Designing a minibinder for a DUF3052 domain protein

The site on this target, a DUF3052 domain-containing protein from Leptolinea, poses a problem of mixed chemistry. A tryptophan, methionines and a proline offer greasy surface, but lysines and arginines lie among them. A binder has to cover the nonpolar parts without burying a charge that has no partner.

The target sequence is MGTPLSKKLQIKAGVTLHVVNVPHNLKEILIKDLEPTPVDFSGLEKPEAILIFVQNRQQVEEKIKQIMSVLKSVSLIWLAYPKGTSGVETDINRDILWKMMASYGYKPARMIAINEIWSGMRFSKI

The starting binder, 74 residues long, is NNLSSEELERLKRRAIDRHYRRLFRELDRREAEIERAFGRGSERAFEEIDRLYERVFKRMDRIRERIERIFAAL

The two are predicted to dock like this:
Amino acid sequence: MGTPLSKKLQIKAGVTLHVVNVPHNLKEILIKDLEPTPVDFSGLEKPEAILIFVQNRQQVEEKIKQIMSVLKSVSLIWLAYPKGTSGVETDINRDILWKMMASYGYKPARMIAINEIWSGMRFSKI
Amino acid sequence: NNLSSEELERLKRRAIDRHYRRLFRELDRREAEIERAFGRGSERAFEEIDRLYERVFKRMDRIRERIERIFAAL
């Protein structure tokens, strides 16, 4: 009934989505929801599309620093973070994530609901 | 107008950020309303929240573009 997740994430046909820091219980669900889009949980070889799961400020800092050199060459960047109403213990929210990513030179470009726990925000360079 | 390029860029960024904060607050209120009306986690709420996000980001783009045009004319 609703729009396919690959379309909401703006992934073009044939492009692999590289997923970083995925919650273990979501791997199979993402593969199913994204068919026929290929999903790669293990590497970042020449990525065209990246989805990074972050639960807190520490993960934002660690993951962005870890992959910054790769991120600079990628135009389709999504961060997934817990919704404020999710019940997940966290010290981030959409507003904090916006400000942290601004310090790395990125601005919010789009937002989607991934599921009842996770929101996704696309970032583009300023 | 005697503002330097740096001062104009700072004022432009502040104007954009103020509007983004306002739109994000509105988004929060509308999302909560959708969840109350249709049930958190329901397929209907999920679809309505996606439409809300799309509308809000289109407005953010239009406001940013307008502000950039105003500042480019100075």
């Amino acid at each position: 009934m609703g729009t396919p997740l690959s379309k909401k994430l703006q992934i073009k046909a044939g492009v692999t989505l590289h997923v970083v820091n995925v919650p273990h219980n979501l791997k199979e669900i993402l593969i199913k929801d994204l068919e026929p889009t290929p999903v790669d949980f293990s590497g970042l070889e020449k990525p065209e599309a990246i989805l990074i799961f972050v639960q807190n400020r520490q993960q934002v800092e660690e993951k962005i620093k870890q992959i910054m050199s790769v991120l600079k060459s990628v135009s389709l960047i999504w961060l997934a973070y817990p919704k404020g109403t999710s019940g997940v213990e966290t010290d981030i929210n959409r507003d904090i994530l916006w400000k942290m990513m601004a310090s790395y030179g990125y601005k919010p470009a789009r937002m989607i609901a991934i599921n009842e726990i996770w929101s996704g925000m696309r970032f583009s360079k300023i | 107008n005697n503002l330097s390029s740096e001062e104009l860029e700072r004022l432009k960024r502040r104007a954009i950020d103020r509007h983004y904060r306002r739109l994000f607050r509105e988004l929060d209120r509308r999302e909560a309303e959708i969840e109350r009306a249709f049930g958190r986690g329901s397929e209907r709420a999920f679809e309505e929240i996606d439409r809300l996000y799309e509308r809000v980001f289109k407005r953010m783009d239009r406001i940013r573009e307008r502000i950039e045009r105003i500042f480019a004319a100075l």

All structures and outcomes here are computed, and none has been confirmed by experiment. Each round changes the binder and compares the result with the reference, the best design so far.

At the start, the binder's first helix lays Y20 and F24 against the target's helical W98, while binder D28 pairs with target R94. Its second helix runs along the target strand from P108 to A113.

Round 1. Would D50->S tighten or loosen the modelled grip on the target?

Prediction: Loosen it. D50, on the second helix, forms a salt bridge with the target's K8 and a hydrogen bond to the backbone of its A113. Serine keeps neither and only grazes target R110, and the binder shifts position. A short, neutral side chain seems unable to replace this anchor.

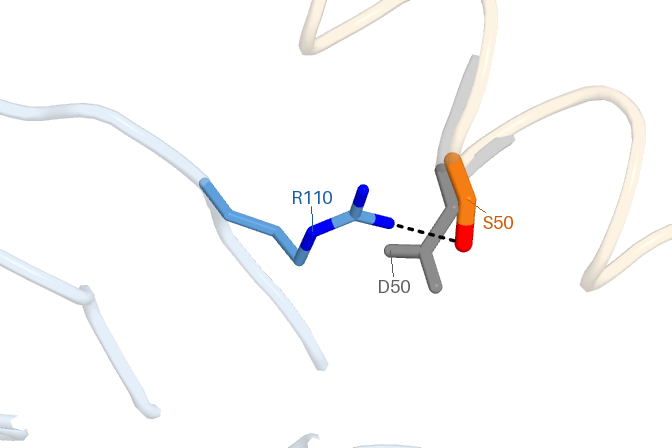
D50->S near target R110, with the old binder laid onto the new pose, the old side chain gray, the new one orange and target residues blue. The close-ups each come from a single predicted structure, whose polar contacts are dashed; a bond that most other predictions lack is treated as absent in the text.

Round 2. Should D50->L/F57->D be considered a downgrade from the reference?

Prediction: Yes, a downgrade. The binder no longer has a dependable placement. Leucine cannot make the polar bonds of D50, and aspartate puts a charge where F57, also on the second helix, covered target P108 through M111. Either change could be responsible.

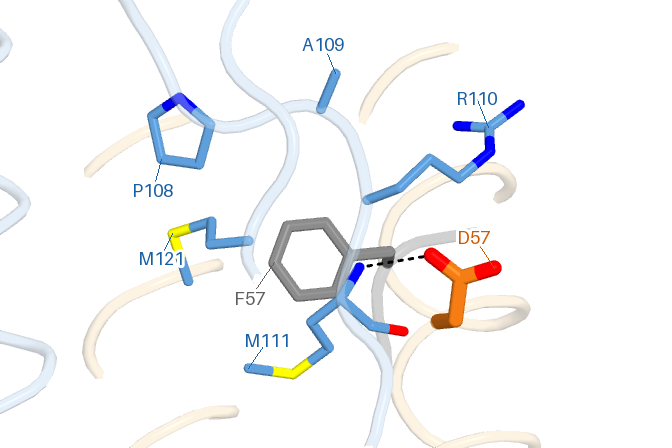
F57->D with target P108, A109, R110, M111 and M121.

Round 3. Does F24->W help or hurt?

Prediction: It hurts. F24 rests against the target's R94 and W98. Tryptophan keeps those neighbors and also reaches target D95, M111 and M121, so the contacts do not explain the decline. Touching more residues need not mean fitting better.

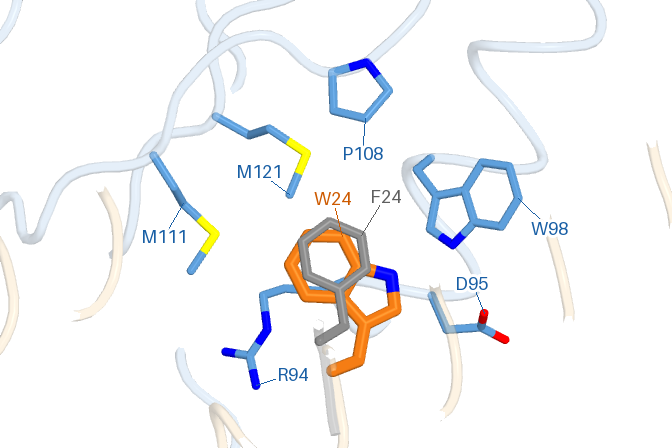
F24->W with target R94, D95, W98, P108, M111 and M121.

Round 4. Does Y53->K compromise predicted binding?

Prediction: Yes, it does. Y53 lies along the target's M111, I112 and A113, and with lysine the binder's position becomes uncertain. A flexible, positive side chain is probably a poor substitute for a flat ring on this nonpolar stretch.

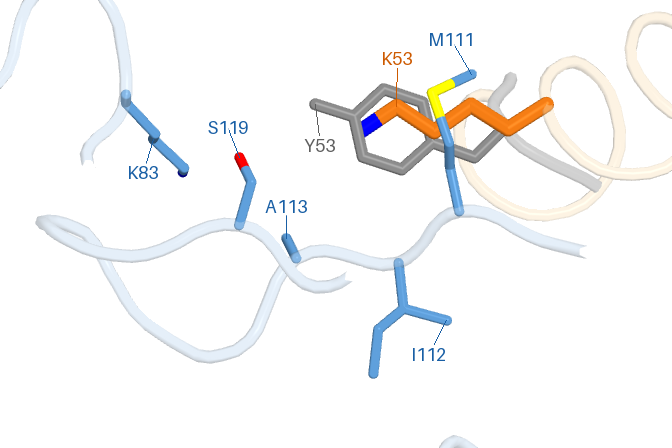
Y53->K with target K83, M111, I112, A113 and S119.

Round 5. Does F24->Y/F57->Y improve the binder's computed affinity?

Prediction: No, it drops sharply. No reliable arrangement of the two proteins emerges. Each change adds a hydroxyl to a ring that sat against the target, one by R94 and W98, the other by P108 through M111. Burying a hydroxyl without a partner is costly, which may be the trouble at either position.

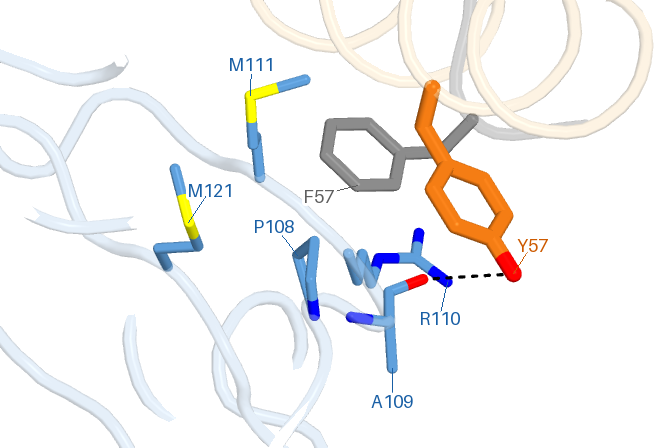
F57->Y with target P108, A109, R110, M111 and M121.

Round 6. Compared with the reference, does E31->D/R40->P bind better in the model?

Prediction: No, much worse. The docking becomes uncertain. E31, on the first helix, has no consistent target contact in the reference, while R40, in the loop between the helices, hydrogen bonds to the backbone of target T85. Proline cannot donate that bond, and aspartate is shorter and less suited to helices than glutamate. This round cannot separate the effects.

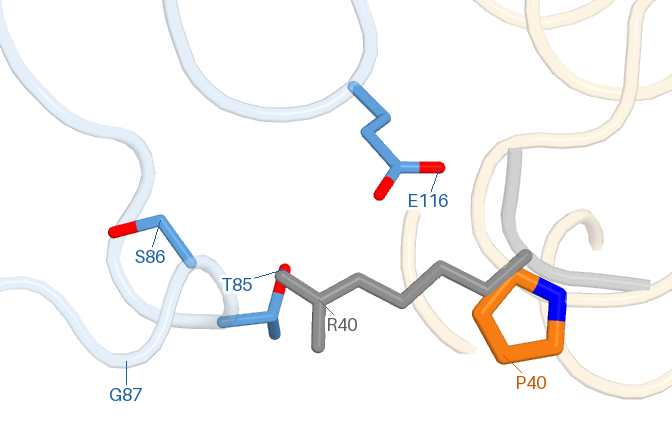
R40->P near target T85, S86, G87 and E116, with the variant laid onto the earlier design's pose.

Round 7. Would F57->E tighten or loosen the modelled grip?

Prediction: Loosen it. The ring that covered target P108 through M111 is gone, and the binder finds no settled position. Although target R110 is positive, this patch appears to call for nonpolar contact more than an opposite charge.

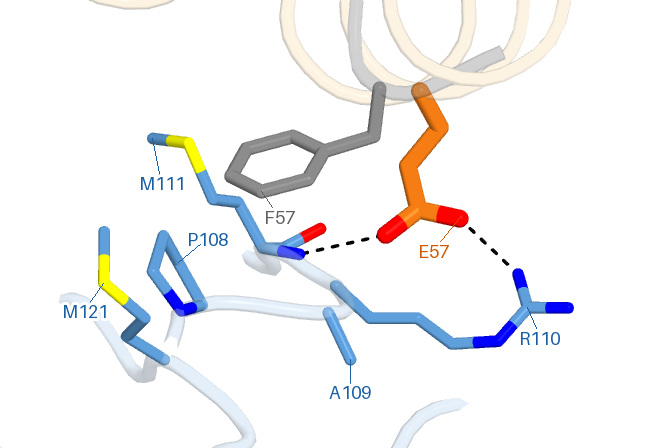
F57->E with target P108, A109, R110, M111 and M121.

Round 8. Is H19->N a downgrade from the reference?

Prediction: Yes, it is. H19, on the first helix, has no lasting contact with the target, yet the variant cannot be placed with confidence. The contacts offer no explanation, though asparagine's weak preference for helices might contribute.

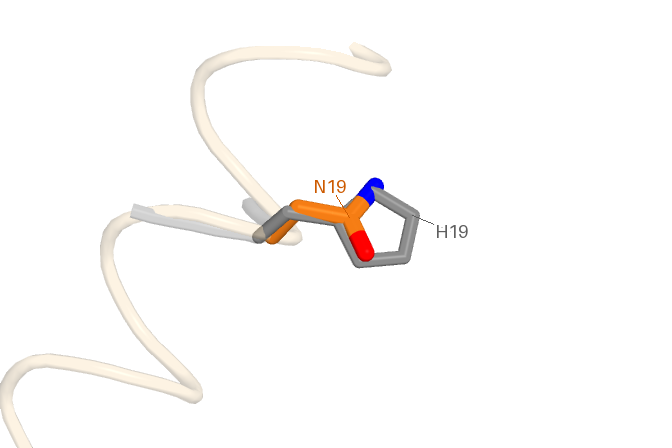
H19->N laid onto the earlier design's pose, with no target residue close enough to be drawn.

Round 9. Does I49->Q/R64->Y help or hurt?

Prediction: It helps. Both positions are on the second helix. I49 had no regular partner, whereas glutamine hydrogen bonds to the target's K83. R64 put a positive charge near the target's K107, whereas tyrosine lies against that lysine. Elsewhere, binder L27 gains contact with target R94 and M111, while a few other contacts lapse. The new bond and the relief of repulsion are both plausible causes, and the two changes go forward together in the new reference.

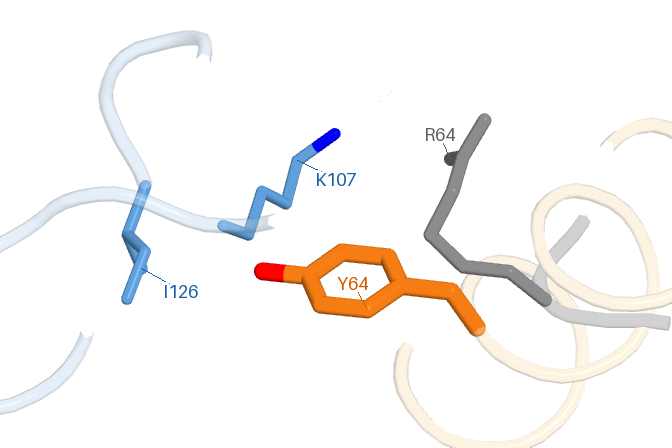
R64->Y with target K107 and I126.

Round 10. Does Y53->F compromise predicted binding?

Prediction: Yes, severely. Phenylalanine keeps the ring that lay along target M111 to A113, but the complex loses its defined arrangement. Only the hydroxyl is missing, so it seems to matter, although the reference's contacts do not show why.

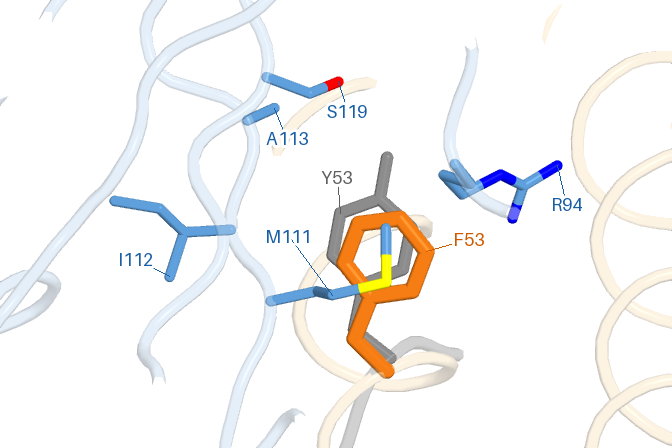
Y53->F with target R94, M111, I112, A113 and S119.

Round 11. Does E31->A/E43->Q improve computed affinity?

Prediction: No, it falls steeply. In the current reference, binder E31 forms a salt bridge with target R94, and E43, on the second helix, hydrogen bonds to the backbone of target M1 and G2. Alanine loses the bridge, and glutamine only brushes its neighbors. Binder E35 also lets go of target T85. Removing negative charge from a positive site is a likely cause, but neither change is tested alone.

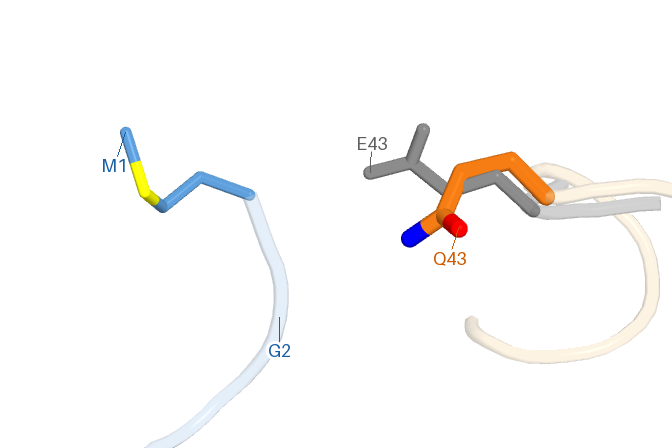
E43->Q near target M1 and G2, with the old binder laid onto the new pose.

Round 12. Compared with the reference, does Y53->I bind better in the model?

Prediction: No, far worse. The binder has no trustworthy placement once isoleucine replaces the ring along target M111 to A113. With lysine and phenylalanine also losing ground, this position seems to need tyrosine's combination of ring and hydroxyl.

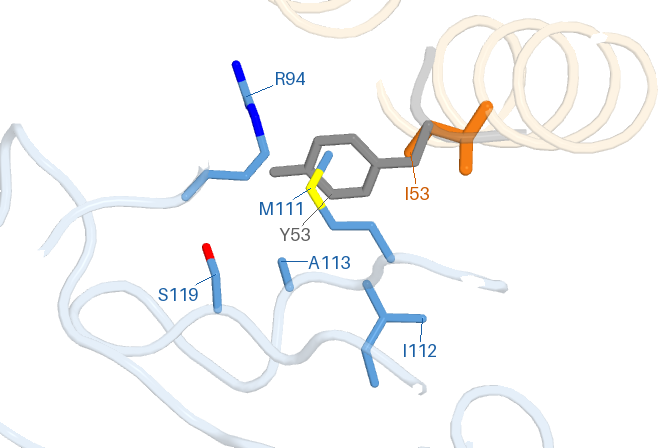
Y53->I with target R94, M111, I112, A113 and S119.

Round 13. Would F24->Y/E35->K tighten or loosen the modelled grip?

Prediction: Loosen it greatly. How the binder sits is left unresolved. F24 was nestled among target R94, W98, P108 and M121, where a hydroxyl may not fit. E35, on the first helix, hydrogen bonded to target T85, and lysine reverses its charge near target K83. Both pairs containing F24->Y fare very poorly, which casts suspicion on it without isolating it.

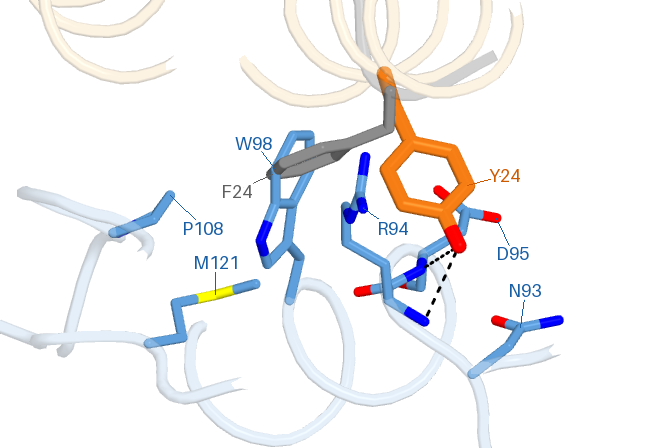
F24->Y with target N93, R94, D95, W98, P108 and M121.

Round 14. Should R40->P by itself be considered a downgrade?

Prediction: No, essentially a lateral move. Binder R40 hydrogen bonds to the backbone of target T85 and E116, while proline just skims E116, so those bonds appear dispensable. This points toward E31->D, or the combination, as the problem in round 6, though the reference was different then. R40 is retained.

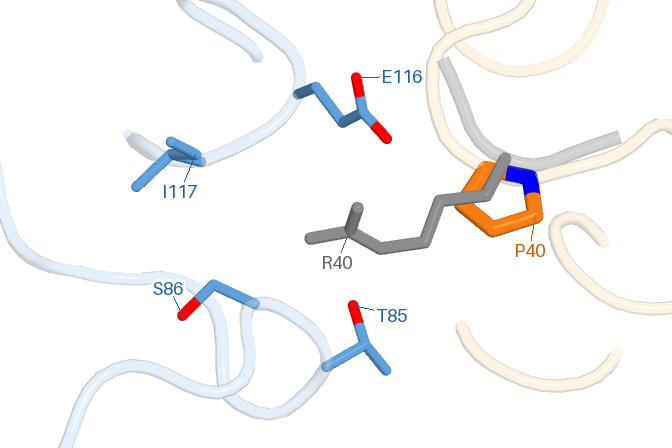
R40->P with target T85, S86, E116 and I117.

Round 15. Does D17->A help or hurt?

Prediction: It helps. Position 17, on the first helix, touches the target's W98 both before and after, and binder R21 gains contact with target D95 as binder F24 loses target P108. A small, nonpolar, helix-favoring residue probably suits the tryptophan better than a carboxylate does. A17 joins the reference.

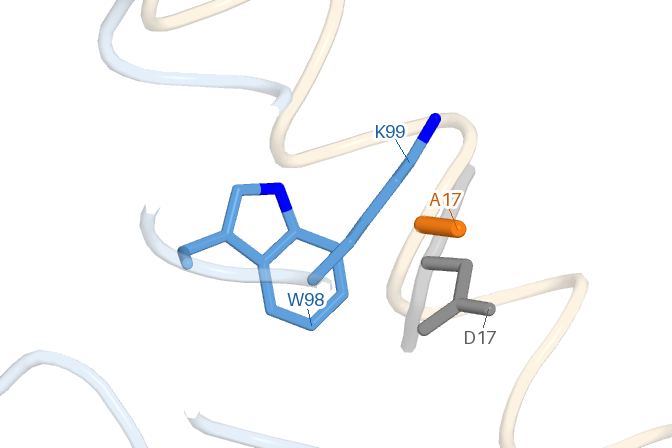
D17->A with target W98 and K99.

Round 16. Does F57->M compromise predicted binding?

Prediction: No, it strengthens it. Methionine covers the same target residues as phenylalanine, P108 through M111. Nearby, binder V56 meets target M111, binder F24 reaches target D95, and binder Y53 hydrogen bonds to target R94, suggesting a role for its hydroxyl. A flexible nonpolar chain may let these neighbors settle more closely. M57 is kept.

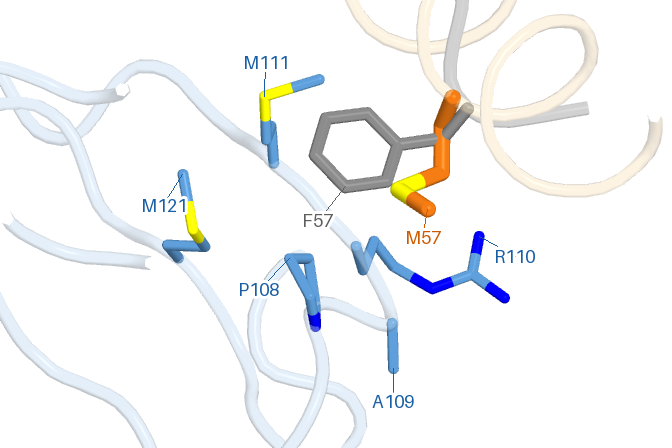
F57->M with target P108, A109, R110, M111 and M121.

The best design carries D17->A/I49->Q/F57->M/R64->Y. It is predicted to bind far better than the start, with a confidently modelled interface.

Its sequence is NNLSSEELERLKRRAIARHYRRLFRELDRREAEIERAFGRGSERAFEEQDRLYERVMKRMDRIYERIERIFAAL

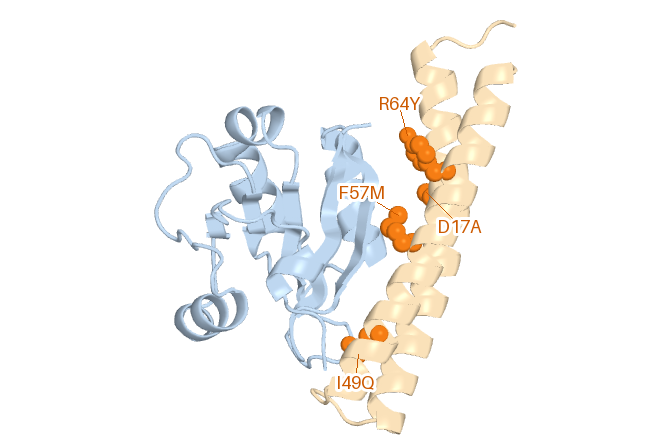
The final complex, with the target pale blue, the binder pale orange and the side chains that differ from the start as orange spheres.

The predictions favor a closely fitted, largely nonpolar core. Against the target's W98 and its neighbors, the binder uses Y20, does better with alanine than aspartate at 17, and prefers phenylalanine to tryptophan at 24. Along the target strand from P108 to A113, it does best with tyrosine at 53 and methionine at 57.

Around that core, they favor polar partners for the target's positive groups. Binder D50 pairs with target K8, D28 and E31 with target R94, and E35 with target K83, while binder E43 holds the backbone at the target's N-terminus. Binder Q49 and Y64, beside target K83 and K107, are favored as a pair, and the loop side chain at 40 matters little.

The predictions argue against replacing binder Y53, putting an acid at 57, stripping the surrounding carboxylates and, less certainly, adding a hydroxyl at 24. They also caution against treating a residue such as binder H19 as free to change just because it makes no steady contact.